# A nanobody for the thioredoxin-like protein YdfQ

The target was YdfQ, a thioredoxin-like protein from Prolixibacter; the sequence used may be only one domain of it. Proteins of this family share a compact fold that often serves thiol-disulfide chemistry.

The site combined a greasy patch with many charges. Helices supplied E8, D92, R95, I96, R98, F99 and F100, strands supplied A72, K75, E76 and T77, and loops supplied E10, E73, G74 and E101. I96, F99 and F100 offered hydrophobic surface, while acidic and basic residues lay around them.

Every verdict on binding below comes from a computed estimate of interface quality, and the structures are models too; nothing was measured.

Target sequence: MHFEELVETEALVLLYFTGPNCSVCHVLRPKVEALVQSEFPKVAFRAVSVDQEPELAASFSVFTVPTVIFFAEGKETFRKVRAFSLDELQGDMSRIYRFFED

The binder was a nanobody (VHH). Residues in both proteins are numbered sequentially along the chain, not by an antibody scheme.

Starting design: QVQLVESGGGLVQAGGSLRLSCVVSGSVSDASVTGWYRQAPGKQRELVAAILPRGRTKYVDSVKGRFTISKDNAKKTVYLQMNSLKPEDTADYFCNLDNLARPGDDVWGQGTQVTVSS

Structure prediction before any mutation:
């Protein structure tokens, strides 16, 4: 409910799906958060624990972690599953973020 | 499959107005951004204005307060009302359709020339 409402009401949302037994997720998360804070300050970043929110993860068709999904104006624009670089993430986010910069 | 046709350009005196139209044919995603870009001779193409699917607009600073982007979904047309035109607004103006859900899938029109004389 809250994450679905967030996606619909915020202009830009990055959902980061993680889990307690995912060591890669724990290493990657602070790097993604730092990227968002520094380069994409208008993006609402939210982490989703798939063990705490299994129905939500299923509703977004998230079956593995880490998974990131980027939403603009309530629409999924891309997702990245498991193996992705911060450069790839930044490039894909930048393509869309340009319309929201002042 | 999707095509964009611009019209409404021309020669106008400084201080004048023009209204550009971009007619979109074909199937357009509800995740599409329509934008106006311009390119003056010897310069890179730059975004002038964009209208997002939910109606959010973006303008480059140099045209804020003078230009207005709007759309008519029934006519599948996006407009750029250009008021208080200046010689530095002289350029080829291009319509662009960017599907937010399909990266790298931009569609461009052929452009319409706007010339503002002093």
């Amino acid at each position: 409910m809250h994450f679905e409402e967030l996606v619909e009401t915020e202009a830009l949302v990055l959902l980061y799906f993680t889990g307690p037994n995912c060591s890669v997720c724990h290493v990657l998360r602070p790097k993604v958060e730092a990227l968002v804070q520094s380069e994409f300050p208008k993006v609402a970043f939210r982490a989703v624990s798939v063990d705490q929110e299994p129905e939500l993860a299923a509703s977004f068709s998230v079956f593995t972690v880490p998974t990131v999904i980027f939403f603009a104006e309530g629409k999924e624009t891309f997702r990245k599953v498991r193996a992705f670089s911060l450069d790839e993430l930044q490039g894909d986010m930048s393509r869309i973020y340009r319309f929201f910069e002042d | 499959q999707v095509q964009l046709v611009e019209s409404g350009g021309g020669l106008v005196q400084a201080g004048g107005s023009l209204r550009l139209s971009c007619v979109v044919s074909g199937s357009v995603s509800d995740a599409s951004v329509t934008g106006w870009y311009r390119q003056a001779p010897g310069k890179q193409r730059e975004l002038v204005a964009a209208i997002l699917p939910r109606g959010r607009t973006k303008y480059v600073d140099s045209v804020k307060g003078r230009f207005t982007i709007s759309k008519d979904n029934a006519k599948k047309t996006v407009y750029l009302q250009m008021n208080s035109l200046k010689p530095e607004d002289t350029a080829d103006y291009f319509c662009n359709l960017d599907n937010l859900a399909r990266p790298g899938d931009d569609v461009w029109g052929q452009g319409t020339q706007v010339t503002v004389s002093s």

In the starting model, CDR1 placed D30 in a salt bridge with the target's K75, and V33 against F99. In CDR2, A50, L52 and K58 touched F99, and R54 bonded with E8 and E73. In CDR3, D98 paired with the target's R95 and R98, while L100 sat against I96 and F99. This design was the first incumbent, and each variant was compared with the incumbent of its moment.

## A101S

The A101S variant, in CDR3, was predicted to bind about as well as the incumbent, so the substitution was not carried forward. A101 had made only slight contact with the target's E76 and T77. S101 added a side-chain H-bond to the backbone of E76, yet predicted affinity did not move; the contacts do not show why.

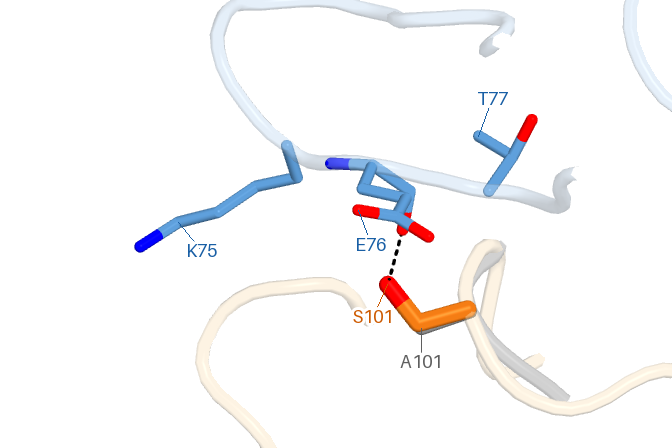
Close-up of A101S, with the old side chain in gray, the new one in orange and the target's K75, E76 and T77 in blue. These views use one predicted model apiece and draw its polar contacts as dashes; the discussion ignores those that don't recur across predictions.

## D30W + R56M + L100Y + A101L

This variant joined D30W in CDR1, R56M in CDR2, and L100Y and A101L in CDR3. It was predicted to bind far worse, and the incumbent stayed. D30 had paired with the target's K75, R56 had touched F100, and L100 had rested on I96 and F99 while its backbone bonded to R95. The model found no reliable arrangement for the new side chains. Three of them were bulkier than those they replaced, which may have been hard to fit, but no single substitution can be blamed.

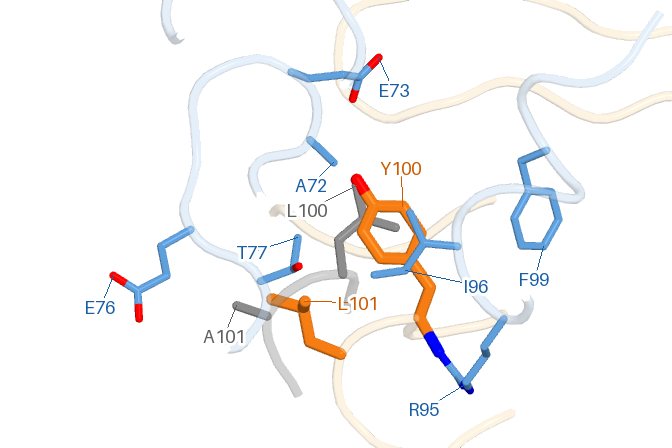
Close-up of L100Y and A101L, with the target's A72, E73, E76, T77, R95, I96 and F99.

## L52N

L52N, in CDR2, was a much poorer predicted binder and was dropped. L52 had lain against the target's E73, F99 and F100. With N52, the binding pose could no longer be modelled with confidence. Asparagine is shorter and more polar than leucine, so it probably gave the two phenylalanines too little to rest on.

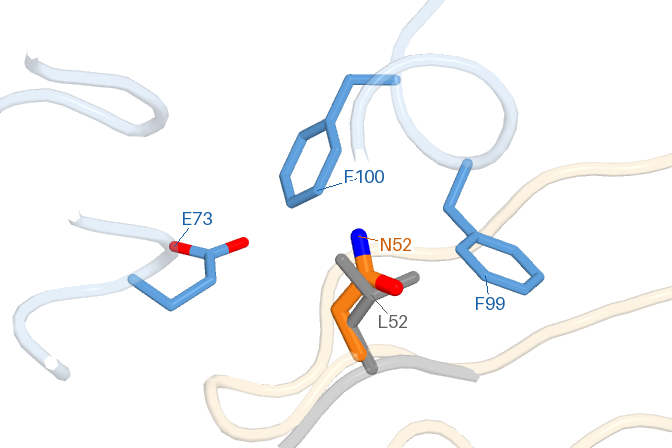
Close-up of L52N, with the target's E73, F99 and F100.

## L52F

L52F put an aromatic ring at the same CDR2 position. The variant was predicted to bind worse, and L52 remained. F52 still met the target's E73, F99 and F100, so its own contacts do not explain the loss. Nearby, R56 gained contact with E73, but R54 lost its backbone H-bond to E73. The larger ring may have disturbed the loop.

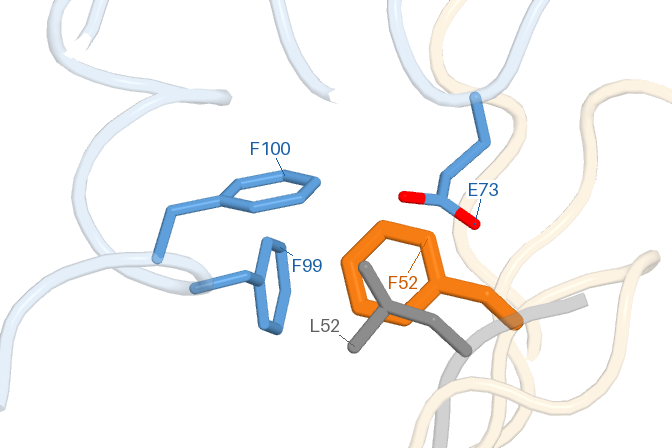
Close-up of L52F, with the target's E73, F99 and F100.

## P103Y

P103Y, in CDR3, was predicted to be harmless but no improvement, and the incumbent kept its proline. P103 had touched the target's R95, and Y103 did the same. The unchanged contact fits the unchanged prediction.

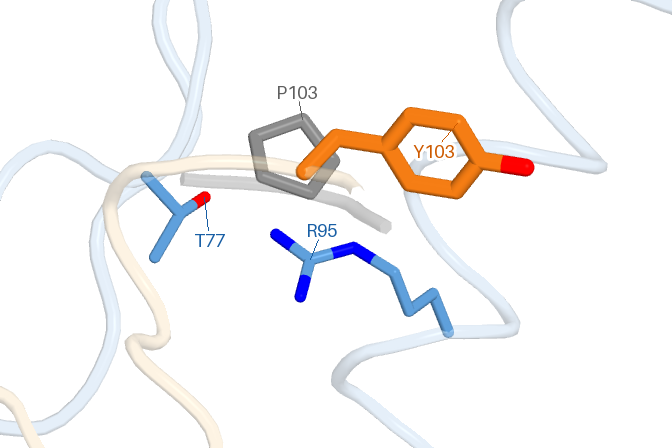
Close-up of P103Y, with the target's T77 and R95.

## N99L

N99L, also in CDR3, brought a predicted loss and was not kept. Both N99 and L99 made only marginal contact with the target's R95, so the difference appeared elsewhere: D30 lost its salt bridge with K75, and L100 lost its contact with F99. Leucine cannot replace asparagine's polar group, though how that led to the distant losses is unclear.

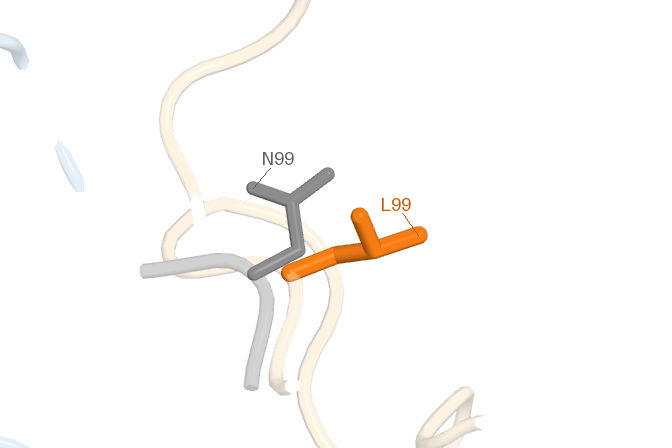
Close-up of N99L, where no target residue is close enough to be drawn.

## A50N + R54K + D98P + L100F

This variant combined A50N and R54K in CDR2 with D98P and L100F in CDR3. Its predicted affinity decreased sharply, and none of the four was carried forward. A50 had sat against the target's F99, R54 had bonded with E8 and E73, D98 had paired with R95 and R98, and L100 had covered I96 and F99. No trustworthy pose emerged for the replacements. Proline cannot form the salt bridges that D98 made, a likely contributor, but the four effects were not separated.

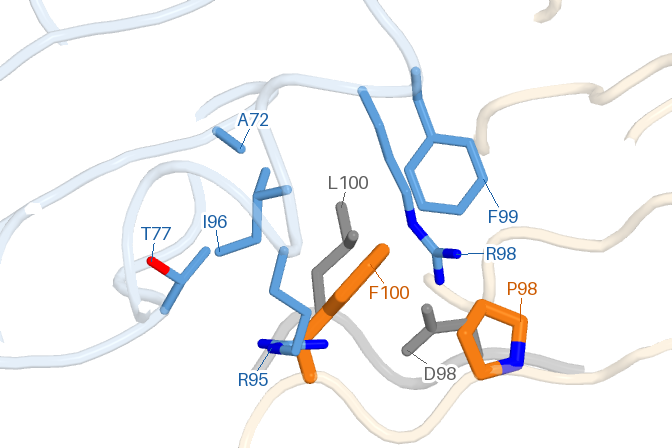
Close-up of L100F and D98P, laid onto the incumbent's pose, with the target's A72, T77, R95, I96, R98 and F99.

## L52K

L52K returned to CDR2 with a long, charged side chain. The variant was predicted to bind better, and K52 entered the incumbent. L52 had touched the target's E73, F99 and F100. K52 kept its contact with both phenylalanines and added a side-chain H-bond to the backbone of F99, while R56 lost its contact with F100. Lysine probably suited the spot because its carbon chain can lie along aromatic rings while its charged end forms an H-bond.

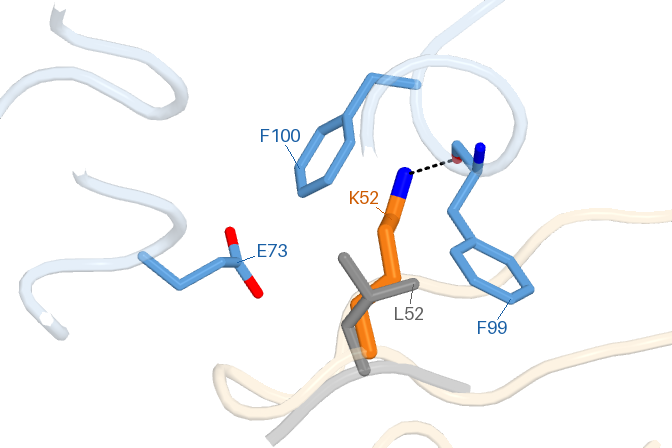
Close-up of L52K, with the target's E73, F99 and F100.

## R54L

R54L, in CDR2, was predicted to be harmful, and the incumbent stayed. In that model, the R54 side chain had bonded to the backbones of the target's E8, E10 and E73. L54 kept the backbone H-bond to E73 and the contact with that residue, but lost all the side-chain H-bonds. Leucine has no polar group to make them, which plausibly accounts for the loss.

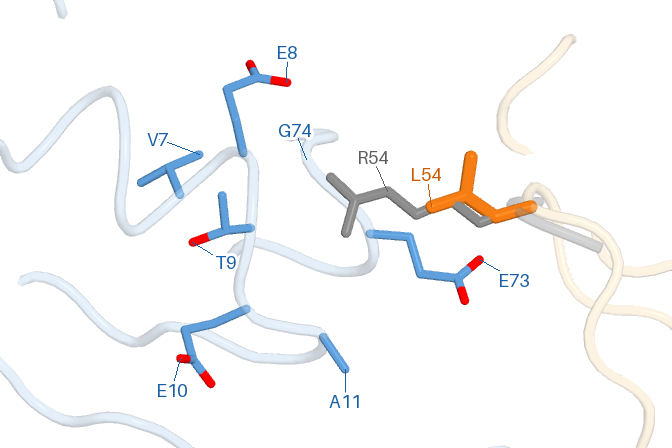
Close-up of R54L, with the target's V7, E8, T9, E10, A11, E73 and G74.

## P53L

P53L, next door in CDR2, was a better predicted binder, and L53 was carried forward. P53 had only rested against the target's E73. L53 kept that contact, added one with K75, and formed a backbone H-bond to E73. Unlike proline, leucine has a backbone NH free for H-bonding and a longer side chain, either of which may have helped.

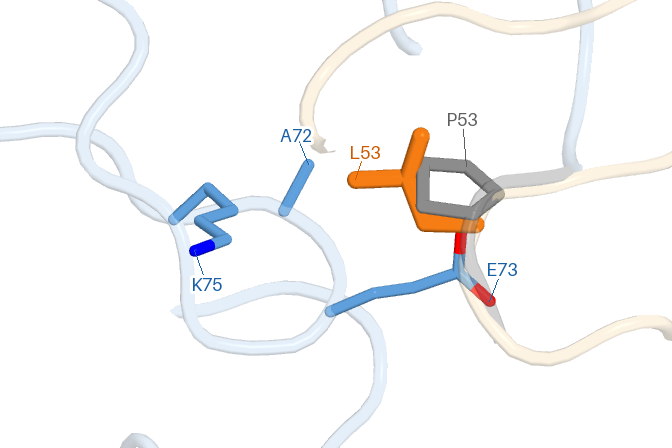
Close-up of P53L, with the target's A72, E73 and K75.

## D30E + L53G + L100F + A101D

Here D30E in CDR1 and L53G in CDR2 were joined by L100F and A101D in CDR3. The variant was predicted to bind far worse and was set aside. The incumbent's D30 had paired with the target's K75, L53 had met E73 and K75, and L100 had covered I96 and F99; A101 had contributed little. The new interface could not be placed reliably. Glycine has no side chain to replace leucine's contacts, one possible factor among four.

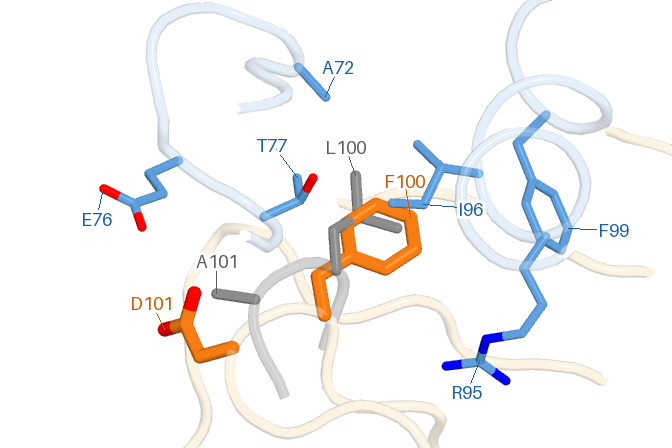
Close-up of L100F and A101D, with the target's A72, E76, T77, R95, I96 and F99.

## D30S + R56S + D98E + P103K

This variant carried D30S in CDR1, R56S in CDR2, and D98E and P103K in CDR3. Predicted affinity increased, and all four substitutions joined the incumbent. S30 replaced the salt bridge to the target's K75 with an H-bond. R56 had held no steady contact, and S56 made only a slight one with E73. E98 preserved the salt bridges with R95 and R98 and the contact with F99. K103 still touched R95 and gained a salt bridge with D92, while N99 gained a backbone H-bond to R95. The new charge pairing at K103 may have helped, but the gain belongs to the group.

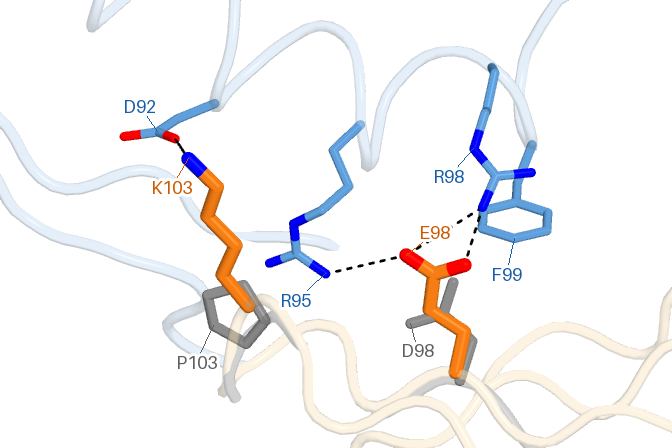
Close-up of D98E and P103K, with the target's D92, R95, R98 and F99.

## N99Y

N99Y, in CDR3, was predicted to bind worse, so N99 stayed. Y99 kept the backbone H-bond to the target's R95, and R54 gained one to E73. Against that, S30 lost its H-bond to K75 and L100 its contact with F99. The bulk of tyrosine may have shifted these neighbors, though the model does not prove it.

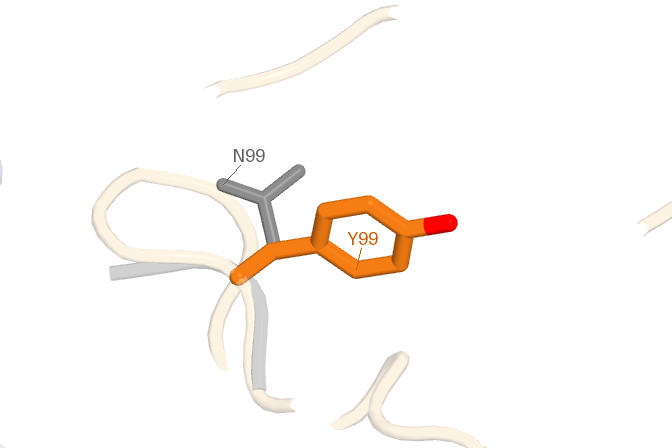
Close-up of N99Y, where no target residue is close enough to be drawn.

## K52R

K52R exchanged one basic residue for another in CDR2. The predicted effect was neutral, and the incumbent kept K52. Both side chains formed an H-bond to the backbone of the target's F99 and touched F100; R52 gave up its contact with F99's side chain and met E73 instead. Their shared length and positive charge probably explain the near tie.

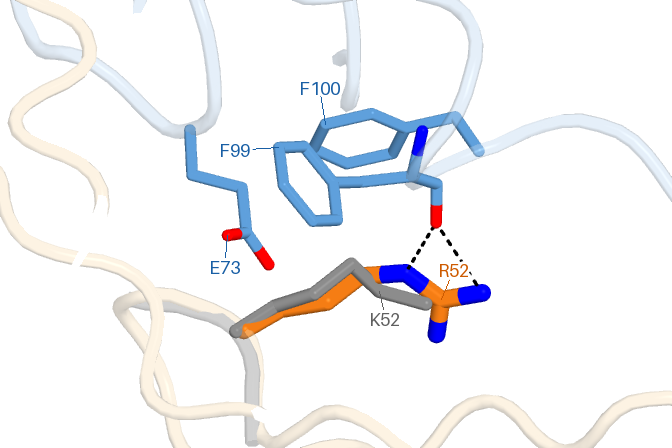
Close-up of K52R, with the target's E73, F99 and F100.

## A50L + L53F + E98W + L100I

A50L and L53F in CDR2 came together with E98W and L100I in CDR3. The result was a large predicted loss, and the incumbent was unchanged. A50 had sat against the target's F99, L53 against E73 and K75, and L100 against I96 and F99, while E98 had paired with R95 and R98. None of the replacements could be modelled in a dependable position. Tryptophan has no negative charge to offer the two arginines, a plausible but unisolated cause.

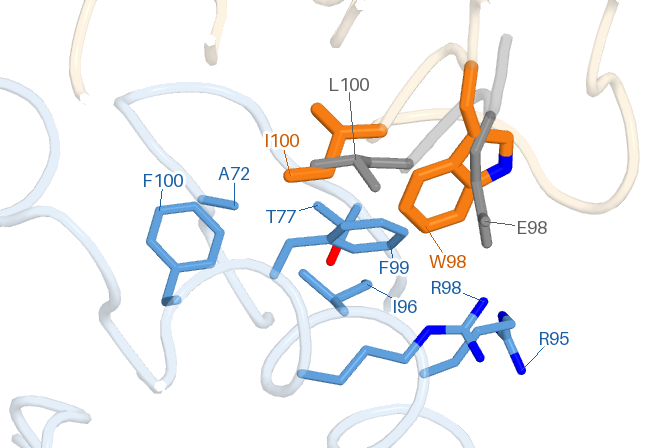
Close-up of L100I and E98W, with the target's A72, T77, R95, I96, R98, F99 and F100.

## E98K

E98K reversed the charge at one CDR3 position. The variant was predicted to bind far worse and was rejected. E98 had formed salt bridges with the target's R95 and R98. K98 still touched F99, but its positive charge now lay close to that of R98, and the framework residue Y37 lost its H-bond to R98. Repulsion in place of attraction is the likely reason.

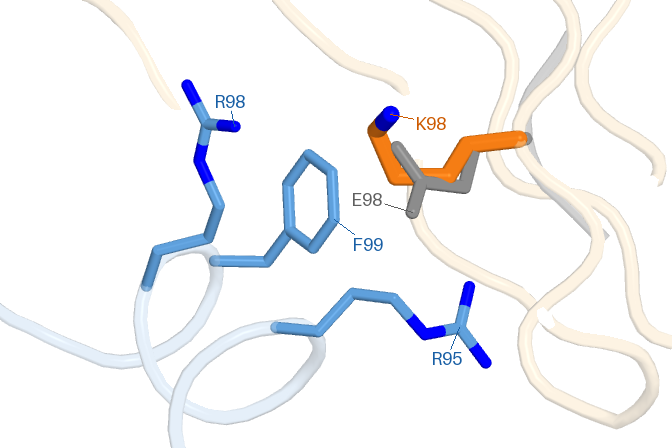
Close-up of E98K, with the target's R95, R98 and F99.

## L53K

L53K, in CDR2, was a poorer predicted binder, and L53 was retained. K53 kept the backbone H-bond to the target's E73 but lost the side-chain contacts with E73 and K75. K58 gained an H-bond to the backbone of R98, while S30 lost its H-bond to K75 and L47 its contact with F99. A positive side chain probably suited the neighborhood of K75 less well than a greasy one.

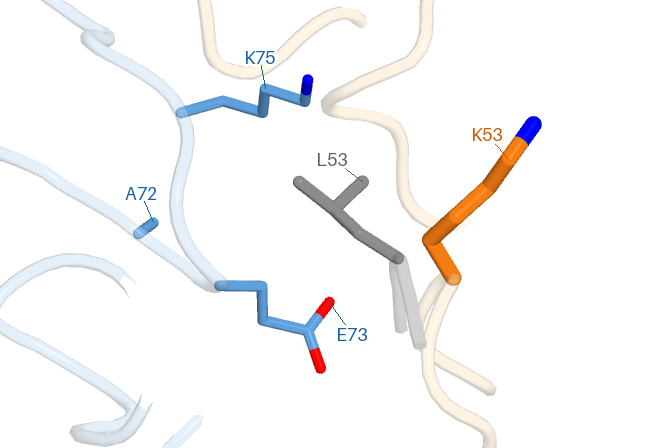
Close-up of L53K, with the target's A72, E73 and K75.

## R54S + K58H + N99Q + K103G

This variant paired R54S and K58H in CDR2 with N99Q and K103G in CDR3. It was predicted to bind far worse, and the incumbent was kept. R54 had bonded with the target's E8 and E73, K58 with the backbone of E101, and K103 with D92, while N99's backbone had bonded to R95. The model gave no dependable pose for the new residues. Serine is too short and uncharged to stand in for arginine, which may have contributed, but the shares of the four are unknown.

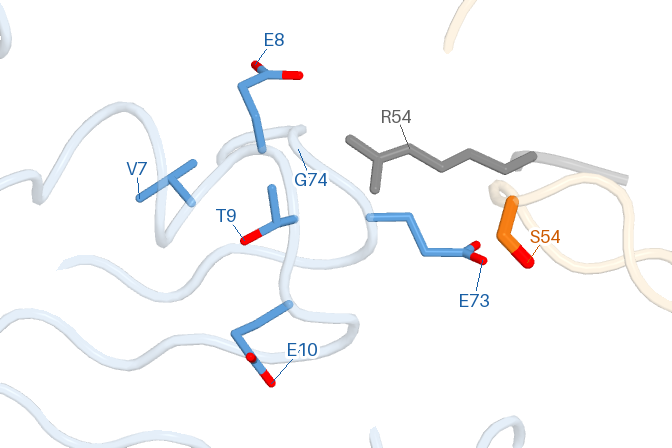
Close-up of R54S, laid onto the incumbent's pose, with the target's V7, E8, T9, E10, E73 and G74.

## The final design

The overall best was the incumbent carrying D30S, L52K, P53L, R56S, D98E and P103K. It was predicted to bind far better than the starting design, with a confidently modelled interface. Whether it really binds is unknown.

Final design: QVQLVESGGGLVQAGGSLRLSCVVSGSVSSASVTGWYRQAPGKQRELVAAIKLRGSTKYVDSVKGRFTISKDNAKKTVYLQMNSLKPEDTADYFCNLENLARKGDDVWGQGTQVTVSS

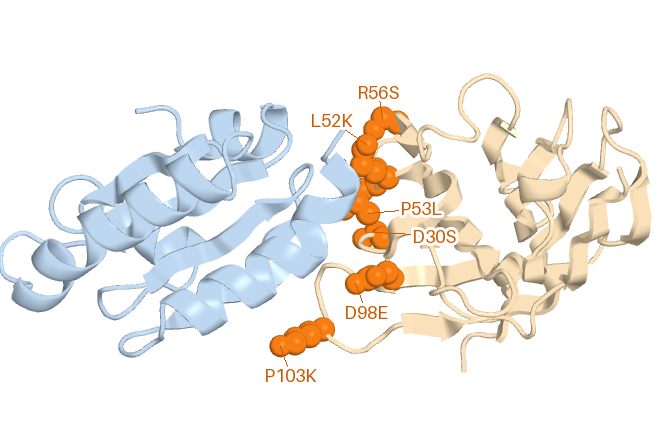
The whole final complex, with the target in pale blue, the binder in pale orange and the side chains that differ from the start as orange spheres.

## What this target wants from a binder

The predictions favored a greasy center ringed by matched charges. Position 52 favored a long basic side chain beside the target's F99 and F100: lysine beat leucine and arginine matched lysine, while phenylalanine was worse and asparagine far worse. At 53, leucine against E73 and K75 was preferred to both proline and lysine.

At 54, arginine served E8 and E73 well. Leucine alone brought a loss, while lysine and serine were tried only in failed groups. Position 98 called for an acid facing R95 and R98. Aspartate and glutamate both made those salt bridges, though glutamate was never tested alone, and lysine there was strongly disfavored.

Position 99 did best with asparagine, since leucine and tyrosine each cost predicted affinity. L100, against I96 and F99, and A50, against F99, are best kept, but with less certainty: their replacements appeared only in groups that failed. Position 103 tolerated proline or tyrosine; lysine, which reached D92, arrived in a group that improved, so its own value is unproven. The same doubt covers serine at 30 and 56.

Above all, the predictions advise against placing positive charge near R98, removing the arginine at 54, or putting a short polar side chain at 52 beside the phenylalanines.